Engineer: The target is Coil containing protein, from unclassified Caudoviricetes.

Target sequence: MANNKTLHKAIERCDKRIAQAKNKKRWSRTWEDKDKADEAIKEQESKKLVLKQQIAFNVAVKHEQRIKKAKGTERVQTLDEVGQGRDSLGIDAPW

Starting binder: SDDDDEEETREGLRDFREMIDKFADLVIDAGGDVEAALEKYKDDPEKLAFLKNTIKNPAFLKRAKKAIAAKLAAKAS

Predicted structure:
Amino acid sequence: MANNKTLHKAIERCDKRIAQAKNKKRWSRTWEDKDKADEAIKEQESKKLVLKQQIAFNVAVKHEQRIKKAKGTERVQTLDEVGQGRDSLGIDAPW
Amino acid sequence: SDDDDEEETREGLRDFREMIDKFADLVIDAGGDVEAALEKYKDDPEKLAFLKNTIKNPAFLKRAKKAIAAKLAAKAS
């Protein structure tokens, strides 16, 4: 949660930088400045993608921890769920 | 239970699955080999960063390999 809050702030910063670069490109008068703006946009989009990946990883970890905590009071979940080993959709985390 | 917990979880798991599918598609498009994908996309900073970051995470890679195998099996049928 604390990591995801920080990651969301970093994404917000990337979005601000992308908007600034798009505005610079829109008003640039030279091909060189337009190309520099495009490079800045690409760089920030790549950073944003990595940050989104980390958020998804953190959510998956938290979800598996919740499932492990909830599992222990029932007779085993359905035999289908046990037989699948929580790998059926590839969302199951190793943790 | 916390109400933001369920929605955040649903959204995050959807994103996680989408990332797995995207990784699998990129690898399959390069011939089914992660090294080939890294070479094919070496001039695409967005895809290259995505590939490099995902291969660092063994948990993600484990599930991505399952997705690749499933997609290849579907293509063969």
């Amino acid at each position: 949660m604390a990591n995801n809050k920080t990651l969301h702030k970093a994404i917000e910063r990337c979005d601000k930088r992308i908007a600034q670069a798009k505005n610079k490109k829109r008003w640039s008068r030279t091909w060189e400045d337009k190309d520099k703006a495009d490079e800045a946009i690409k760089e920030q989009e790549s950073k944003k993608l990595v940050l989104k990946q980390q958020i998804a990883f953190n959510v998956a970890v938290k979800h598996e921890q919740r499932i492990k905590k909830a599992k222990g009071t029932e007779r085993v979940q359905t035999l289908d769920e046990v037989g699948q080993g929580r790998d059926s959709l590839g969302i199951d985390a190793p943790w | 239970s916390d109400d933001d917990d369920e929605e955040e979880t649903r959204e995050g798991l959807r994103d996680f699955r989408e990332m797995i599918d995207k990784f699998a598609d990129l690898v399959i498009d390069a011939g089914g080999d992660v090294e080939a994908a890294l070479e094919k996309y070496k001039d695409d900073p967005e895809k290259l960063a995505f590939l490099k970051n995902t291969i660092k995470n063994p948990a993600f890679l484990k599930r991505a390999k399952k997705a690749i195998a499933a997609k290849l099996a579907a293509k063969a049928s």

Analyst: All structures and effects on binding here are computed predictions, not measurements.

Engineer: What does p.Leu13Glu do in the binder's first helix?

Analyst: The variant is expected to be a weaker binder than the starting design, which remains the baseline. Leu13 lies against the target's His63, and with glutamate no reliable binding arrangement emerges. A charged group probably suits this spot less well than a hydrophobic one.

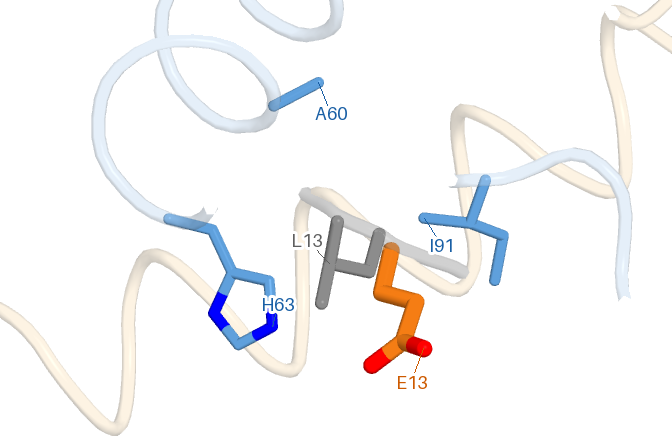
The binder's p.Leu13Glu is laid onto the earlier pose near target Ala60, His63 and Ile91, with the old side chain gray, the new one orange and target residues blue. In every panel, a dashed line is a polar contact in that particular model; a bond that most other predictions lack is treated as absent in the text.

Engineer: And p.Ala59Trp, in the fourth helix?

Analyst: Predicted binding is about the same, so the mutation is not kept. Ala59 has no consistent partner, while tryptophan reaches the target's Phe57, Ala60 and Leu79. The binder also shifts, its Glu8 losing a hydrogen bond to target Asn4 and its Met19 leaving target Phe57. The gains and losses may cancel.

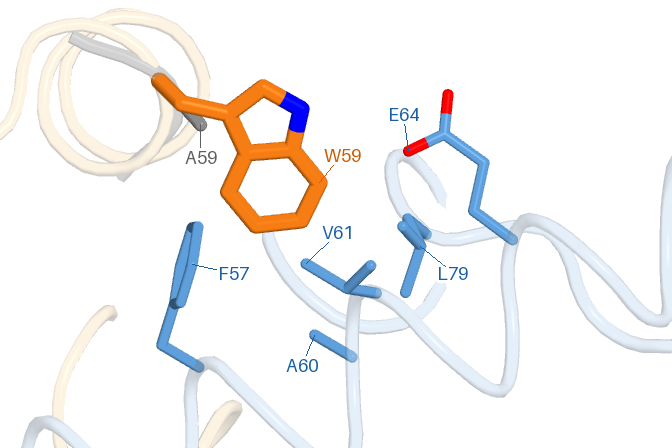
The p.Ala59Trp site is shown in the new pose with target Phe57, Ala60 and Leu79.

Engineer: What about p.Thr9Val + p.Gly12Met + p.Asn53Tyr + p.Lys66Tyr?

Analyst: We should expect a weaker binder, and the baseline stays. The binder's Asn53 hydrogen-bonds to target Gln53, whereas its Thr9 and Gly12 only graze the target and Lys66 has no regular contact. The variant cannot be placed with confidence. Methionine might crowd the space near target Ala56 and Val59, but no mutation can be singled out.

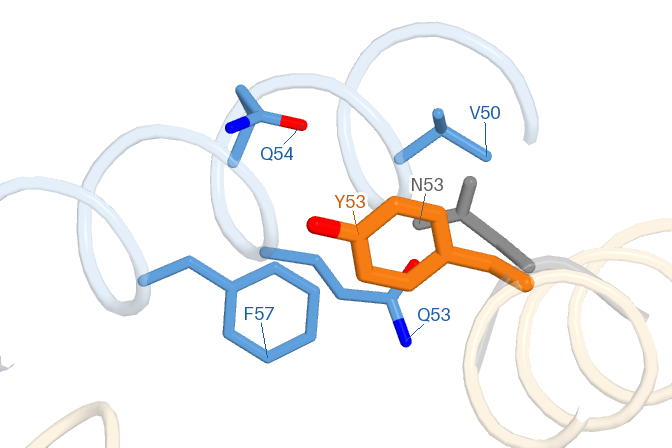
Here p.Asn53Tyr is overlaid on the earlier pose beside target Val50, Gln53, Gln54 and Phe57.

Engineer: How does p.Asp15Ser + p.Phe16Asn fare?

Analyst: This pair is also expected to make a weaker binder and is dropped. The binder's Asp15 just brushes target Ala56, but its Phe16 covers target Ala56, Phe57 and Ala60. The variant's position is uncertain, plausibly because a small polar asparagine cannot replace a ring on that nonpolar patch.

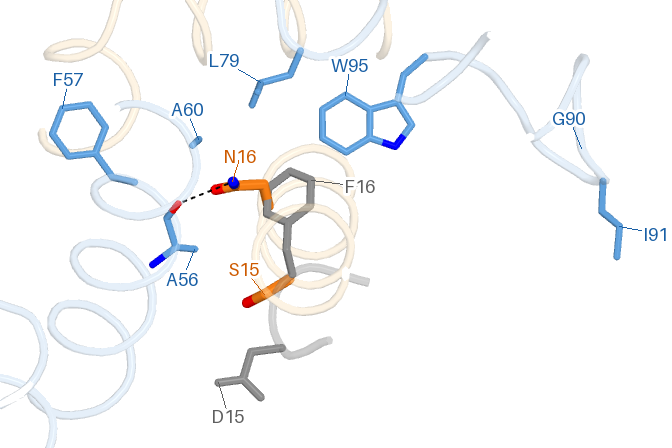
The mutations p.Asp15Ser + p.Phe16Asn appear with target Ala56, Phe57 and Ala60.

Engineer: Next is p.Thr9Ile + p.Leu13Ile + p.Arg14Pro + p.Lys66Arg.

Analyst: The prediction is a weaker binder, so the starting design stands. Of these binder residues, only Leu13 rests firmly on the target, at His63, and the variant has no dependable fit. Proline lacks the backbone hydrogen a helix needs, so Pro14 may distort the first helix, though the other mutations could contribute.

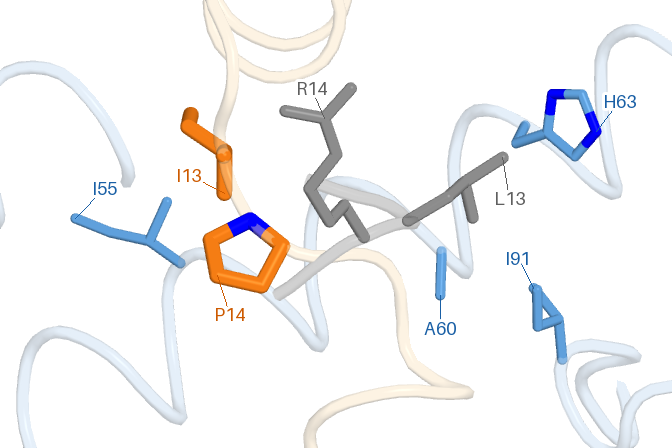
The pair p.Leu13Ile + p.Arg14Pro is superimposed on the earlier pose near target Ala60, His63 and Ile91.

Engineer: What happens with p.Asp4Glu + p.Glu46Met + p.Asn53Phe + p.Phe60Trp?

Analyst: This is expected to be a stronger binder, and it becomes the baseline. In the third helix, Met46 packs against the target's Glu45 and Leu49, where the old glutamate only skimmed the surface. The binder's Phe53 trades a hydrogen bond for packing on target Val50, Gln53 and Gln54. In the fourth helix, Trp60 extends the old contact with target Phe57 to Gln53 and Ala56. Position 4 stays out of the interface.

As the binder shifts, its Met19 gains target Lys52, its Phe16 and Met19 leave target Phe57, and its Glu8 loses the bond to target Asn4. Broader hydrophobic coverage probably outweighs those losses, but the credit belongs to the set.

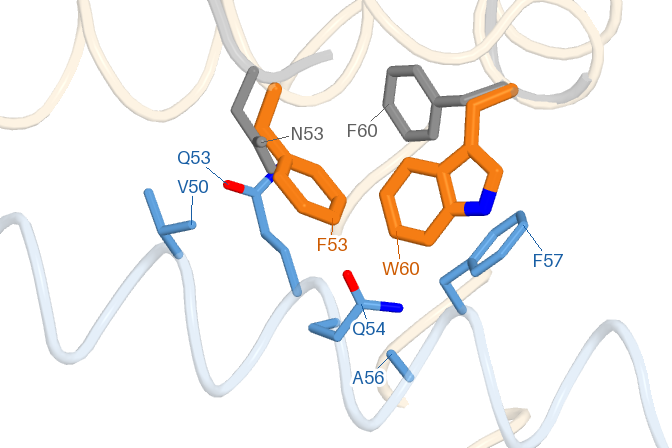
The pair p.Asn53Phe + p.Phe60Trp is shown with target Val50, Gln53, Gln54, Ala56 and Phe57.

Engineer: From there, what about p.Glu8Leu + p.Phe16Asn + p.Phe50Lys + p.Arg63Lys?

Analyst: A much weaker binder is expected, and none of these is kept. In the baseline, Phe16 sits on target Ala56 and Ala60, Phe50 on target Leu49 and Gln53, and Arg63 forms a salt bridge with target Glu64. The binder's Glu8 is marginal. No trustworthy complex is predicted for the variant, and replacing both rings with polar side chains is a likely cause.

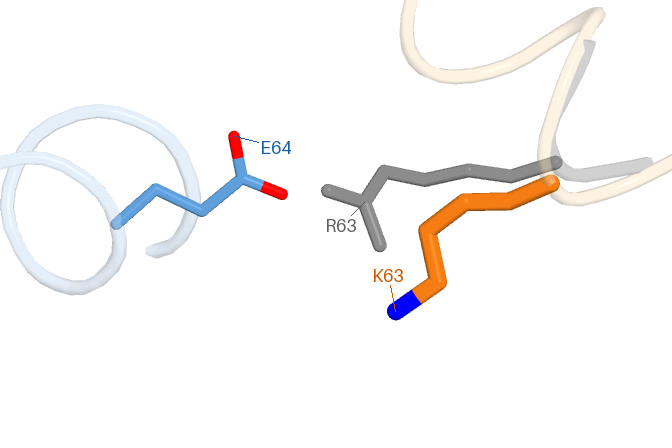
The p.Arg63Lys mutation is laid onto the earlier pose next to target Glu64.

Engineer: And p.Asp2Thr, near the binder's N-terminus?

Analyst: It is expected to give a stronger binder and is carried forward. Neither residue holds a contact with the target. Elsewhere, the binder's Met46 picks up target Ser46, and its Phe53 exchanges target Val50 for Phe57. These small rearrangements do not clearly explain the gain.

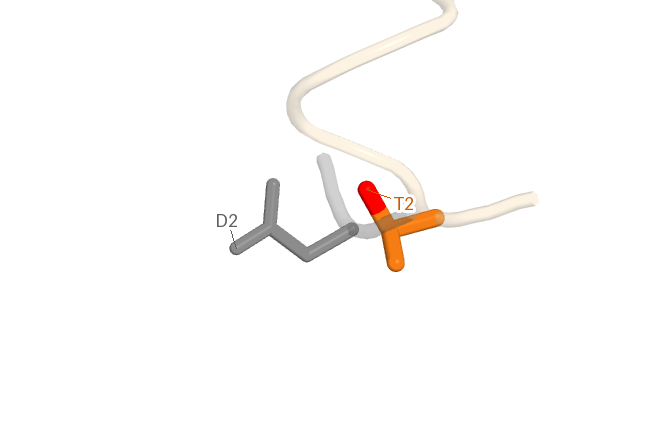
The p.Asp2Thr site is shown in the new pose, with no target residue close enough to draw.

Engineer: How about p.Leu13Ala + p.Asp15Asn + p.Phe16Leu + p.Arg63Gln?

Analyst: That variant is expected to be a far weaker binder, leaving the baseline unchanged. The binder's Leu13 and Phe16 both touch target Ala60, with Leu13 also on His63, while its Asp15 is peripheral. Its Arg63 pairs with target Glu64 and lies on Leu79. Smaller hydrophobic side chains and the lost charge may together explain why the variant has no convincing placement.

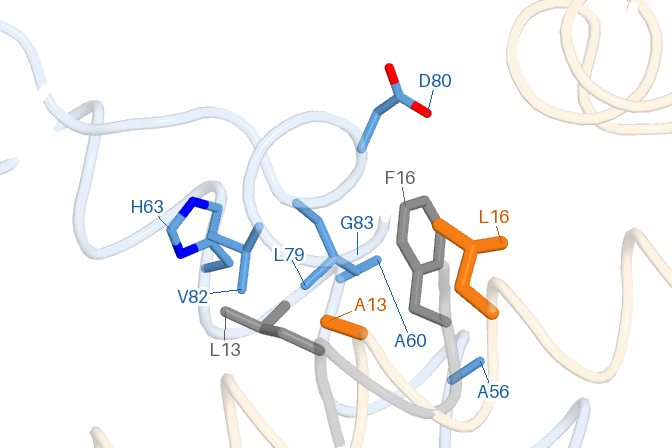
The mutations p.Leu13Ala + p.Phe16Leu appear with target Ala56, Ala60, His63 and Leu79.

Engineer: What does p.Lys22Met do, further along the first helix?

Analyst: The result is expected to be a stronger binder, and Met22 joins the baseline. Lysine has no lasting contact, but methionine settles against Ala93 and Trp95 in the target's C-terminal loop. The binder's Arg14 also gains packing and a hydrogen bond to the backbone at target Leu89, and its Glu18 meets target Gly90. A flexible, uncharged side chain seems to help hold this loop against the helix.

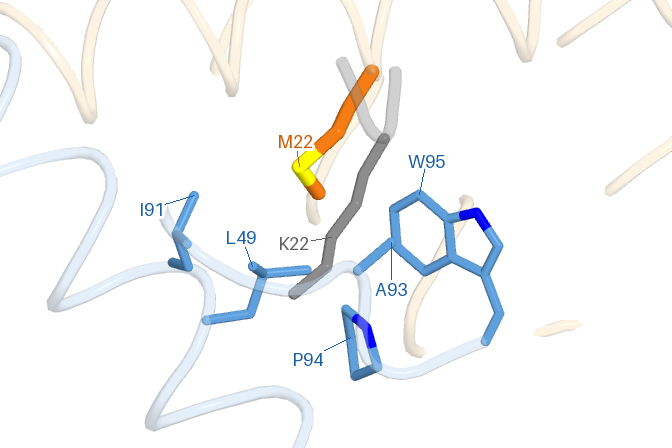
The p.Lys22Met mutation is shown with target Ile91, Ala93, Pro94 and Trp95.

Engineer: What about p.Trp60Phe + p.Arg63His in the fourth helix?

Analyst: Expect a much weaker binder, so both are discarded. The binder's Phe60 keeps target Phe57 but loses Ala56. Its His63 still touches target Leu79 and hydrogen-bonds to Asp80, but arginine's salt bridges to Glu64 and Asp80 are gone. The loop contacts of the binder's Arg14 and Glu18 vanish too. A smaller ring and a mostly neutral histidine could both be responsible.

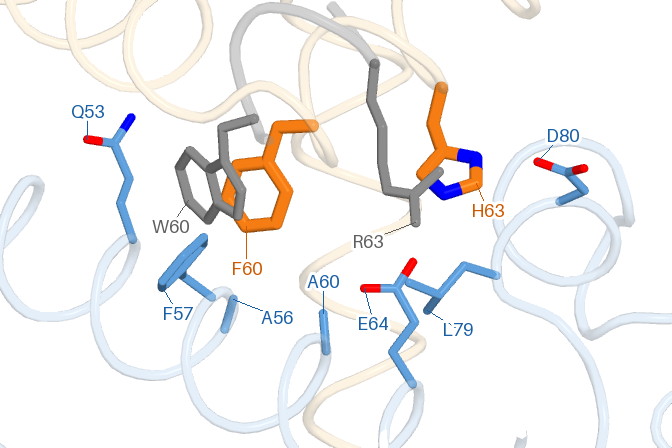
The pair p.Trp60Phe + p.Arg63His is drawn with target Ala56, Phe57, Glu64, Leu79 and Asp80.

Engineer: And p.Ala59Leu?

Analyst: It is expected to be an equally good binder, and alanine stays. Leucine adds packing on target Ala60, Val61 and Leu79, while the binder's Arg14 loses its hydrogen bond to the backbone of target Leu89. As with tryptophan here, extra contact comes with a loss elsewhere and no clear benefit.

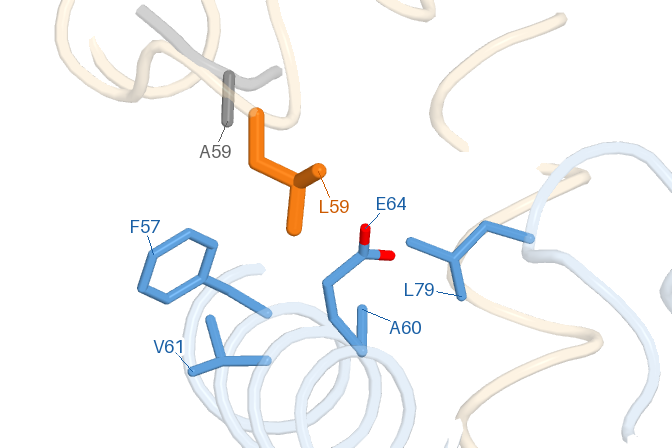
The p.Ala59Leu mutation appears beside target Ala60, Val61 and Leu79.

Engineer: What comes of p.Phe16Lys?

Analyst: A far weaker binder is predicted, and Phe16 is retained. Its ring lies on the target's Ala56, Ala60 and Leu79, and with lysine no credible pose is found. Those nonpolar residues offer nothing to offset a buried charge. Because this mutation comes alone, it supports the suspicion that losing Phe16 hurt the earlier combinations.

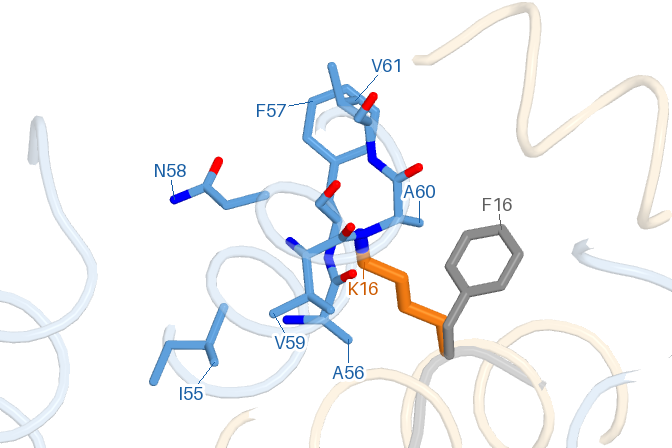
Here p.Phe16Lys is overlaid on the earlier pose near target Ala56, Phe57 and Ala60.

Engineer: How does p.Lys47Pro + p.Phe50Leu + p.Phe53Asn + p.Trp60Phe do?

Analyst: It is expected to be a weaker binder and is set aside. The binder's positions 47 and 50 both lose target Trp95, and position 50 also gives up packing on Leu49 and Gln53, though its backbone hydrogen bond to Gln53 survives. In a shifted pose, the binder's Leu50, Asn53 and Phe60 all meet target Phe57, with Phe60 reaching Ala60 and Val61 as well. Despite some new contacts elsewhere, its Arg14 and Glu18 release the target's loop. Smaller side chains and a proline in the third helix probably cost the grip on that loop.

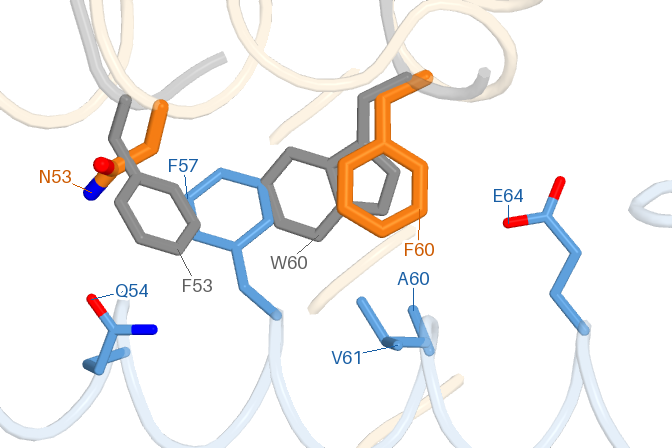
The pair p.Phe53Asn + p.Trp60Phe is shown in the new pose with target Gln54, Phe57, Ala60 and Val61.

Engineer: What about p.Gly12Val + p.Met19Asp + p.Leu26Tyr + p.Pro45Thr?

Analyst: The expectation is a much weaker binder, so the baseline holds. The binder's Met19 nestles among target Lys52, Gln53 and Ile91, and its Leu26 touches target Trp95, while its Gly12 and Pro45 make only glancing contact. The variant cannot be positioned reliably. A short, charged aspartate in methionine's place is a plausible culprit, but this step does not isolate it.

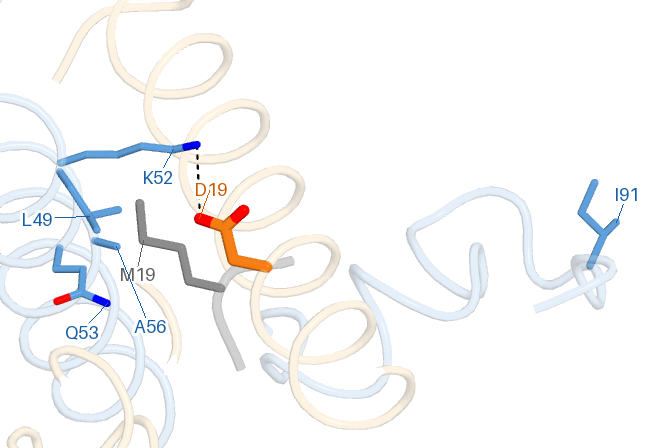
The p.Met19Asp mutation is drawn with target Lys52, Gln53 and Ile91.

Engineer: And p.Thr54Ser + p.Arg63Tyr?

Analyst: This pair is expected to make a stronger binder and becomes the baseline. The binder's Ser54 lacks threonine's hydrogen bond to target Gln53. Its Tyr63 gives up arginine's salt bridges, but packs on target Phe57, Glu64 and Leu79 and hydrogen-bonds to Glu64. The binder's Lys62 now forms a salt bridge with that glutamate, and its Ala59 reaches target Phe57. Meanwhile, its Arg14 leaves target Leu89 and its Phe16 leaves target Leu79. Tyrosine's combination of ring and hydroxyl may suit this partly nonpolar, partly acidic site, although serine's share is unknown.

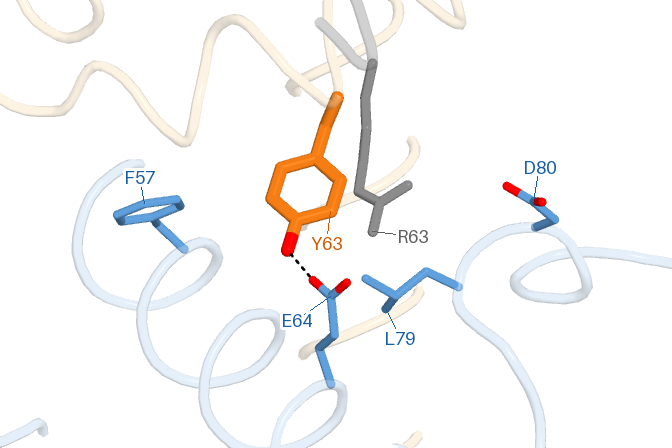
The p.Arg63Tyr mutation is shown with target Phe57, Glu64, Leu79 and Asp80.

Engineer: Which design is best overall?

Analyst: That one, which is expected to be a far stronger binder than the start and has a confidently modelled interface. It carries p.Asp2Thr + p.Asp4Glu + p.Lys22Met + p.Glu46Met + p.Asn53Phe + p.Thr54Ser + p.Phe60Trp + p.Arg63Tyr.

Final binder: STDEDEEETREGLRDFREMIDMFADLVIDAGGDVEAALEKYKDDPMKLAFLKFSIKNPAWLKYAKKAIAAKLAAKAS

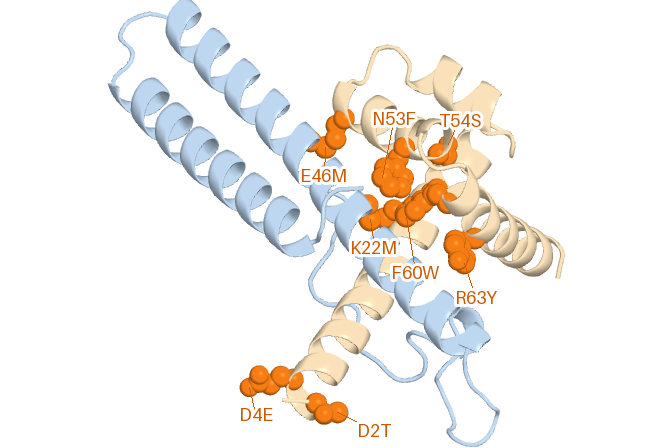
The whole final complex has the target in pale blue, the binder in pale orange and side chains that differ from the start as orange spheres.

Engineer: So what does this target want from a binder?

Analyst: The predictions favor broad hydrophobic coverage of the target's helical face from Leu49 to His63. On the binder, that means leucine at 13, phenylalanine at 16, methionine at 19 and aromatic rings at 50, 53 and 60. The target's Trp95 and its loop are favorably held by the binder's Met22, Leu26, Met46, Lys47 and Phe50. At the acidic edge, the binder's Tyr63 and Lys62 meet target Glu64, and its Lys66 pairs with target Asp80.

The clearest evidence, from single mutations, favors methionine at 22 and argues against glutamate at 13 or lysine at 16. Threonine at 2 is favored for unclear reasons, and extra bulk at 59 brings no predicted gain. Combined mutations suggest, less firmly, avoiding charge at 19 and 50, smaller side chains at 53 and 60, and prolines within the contacting helices.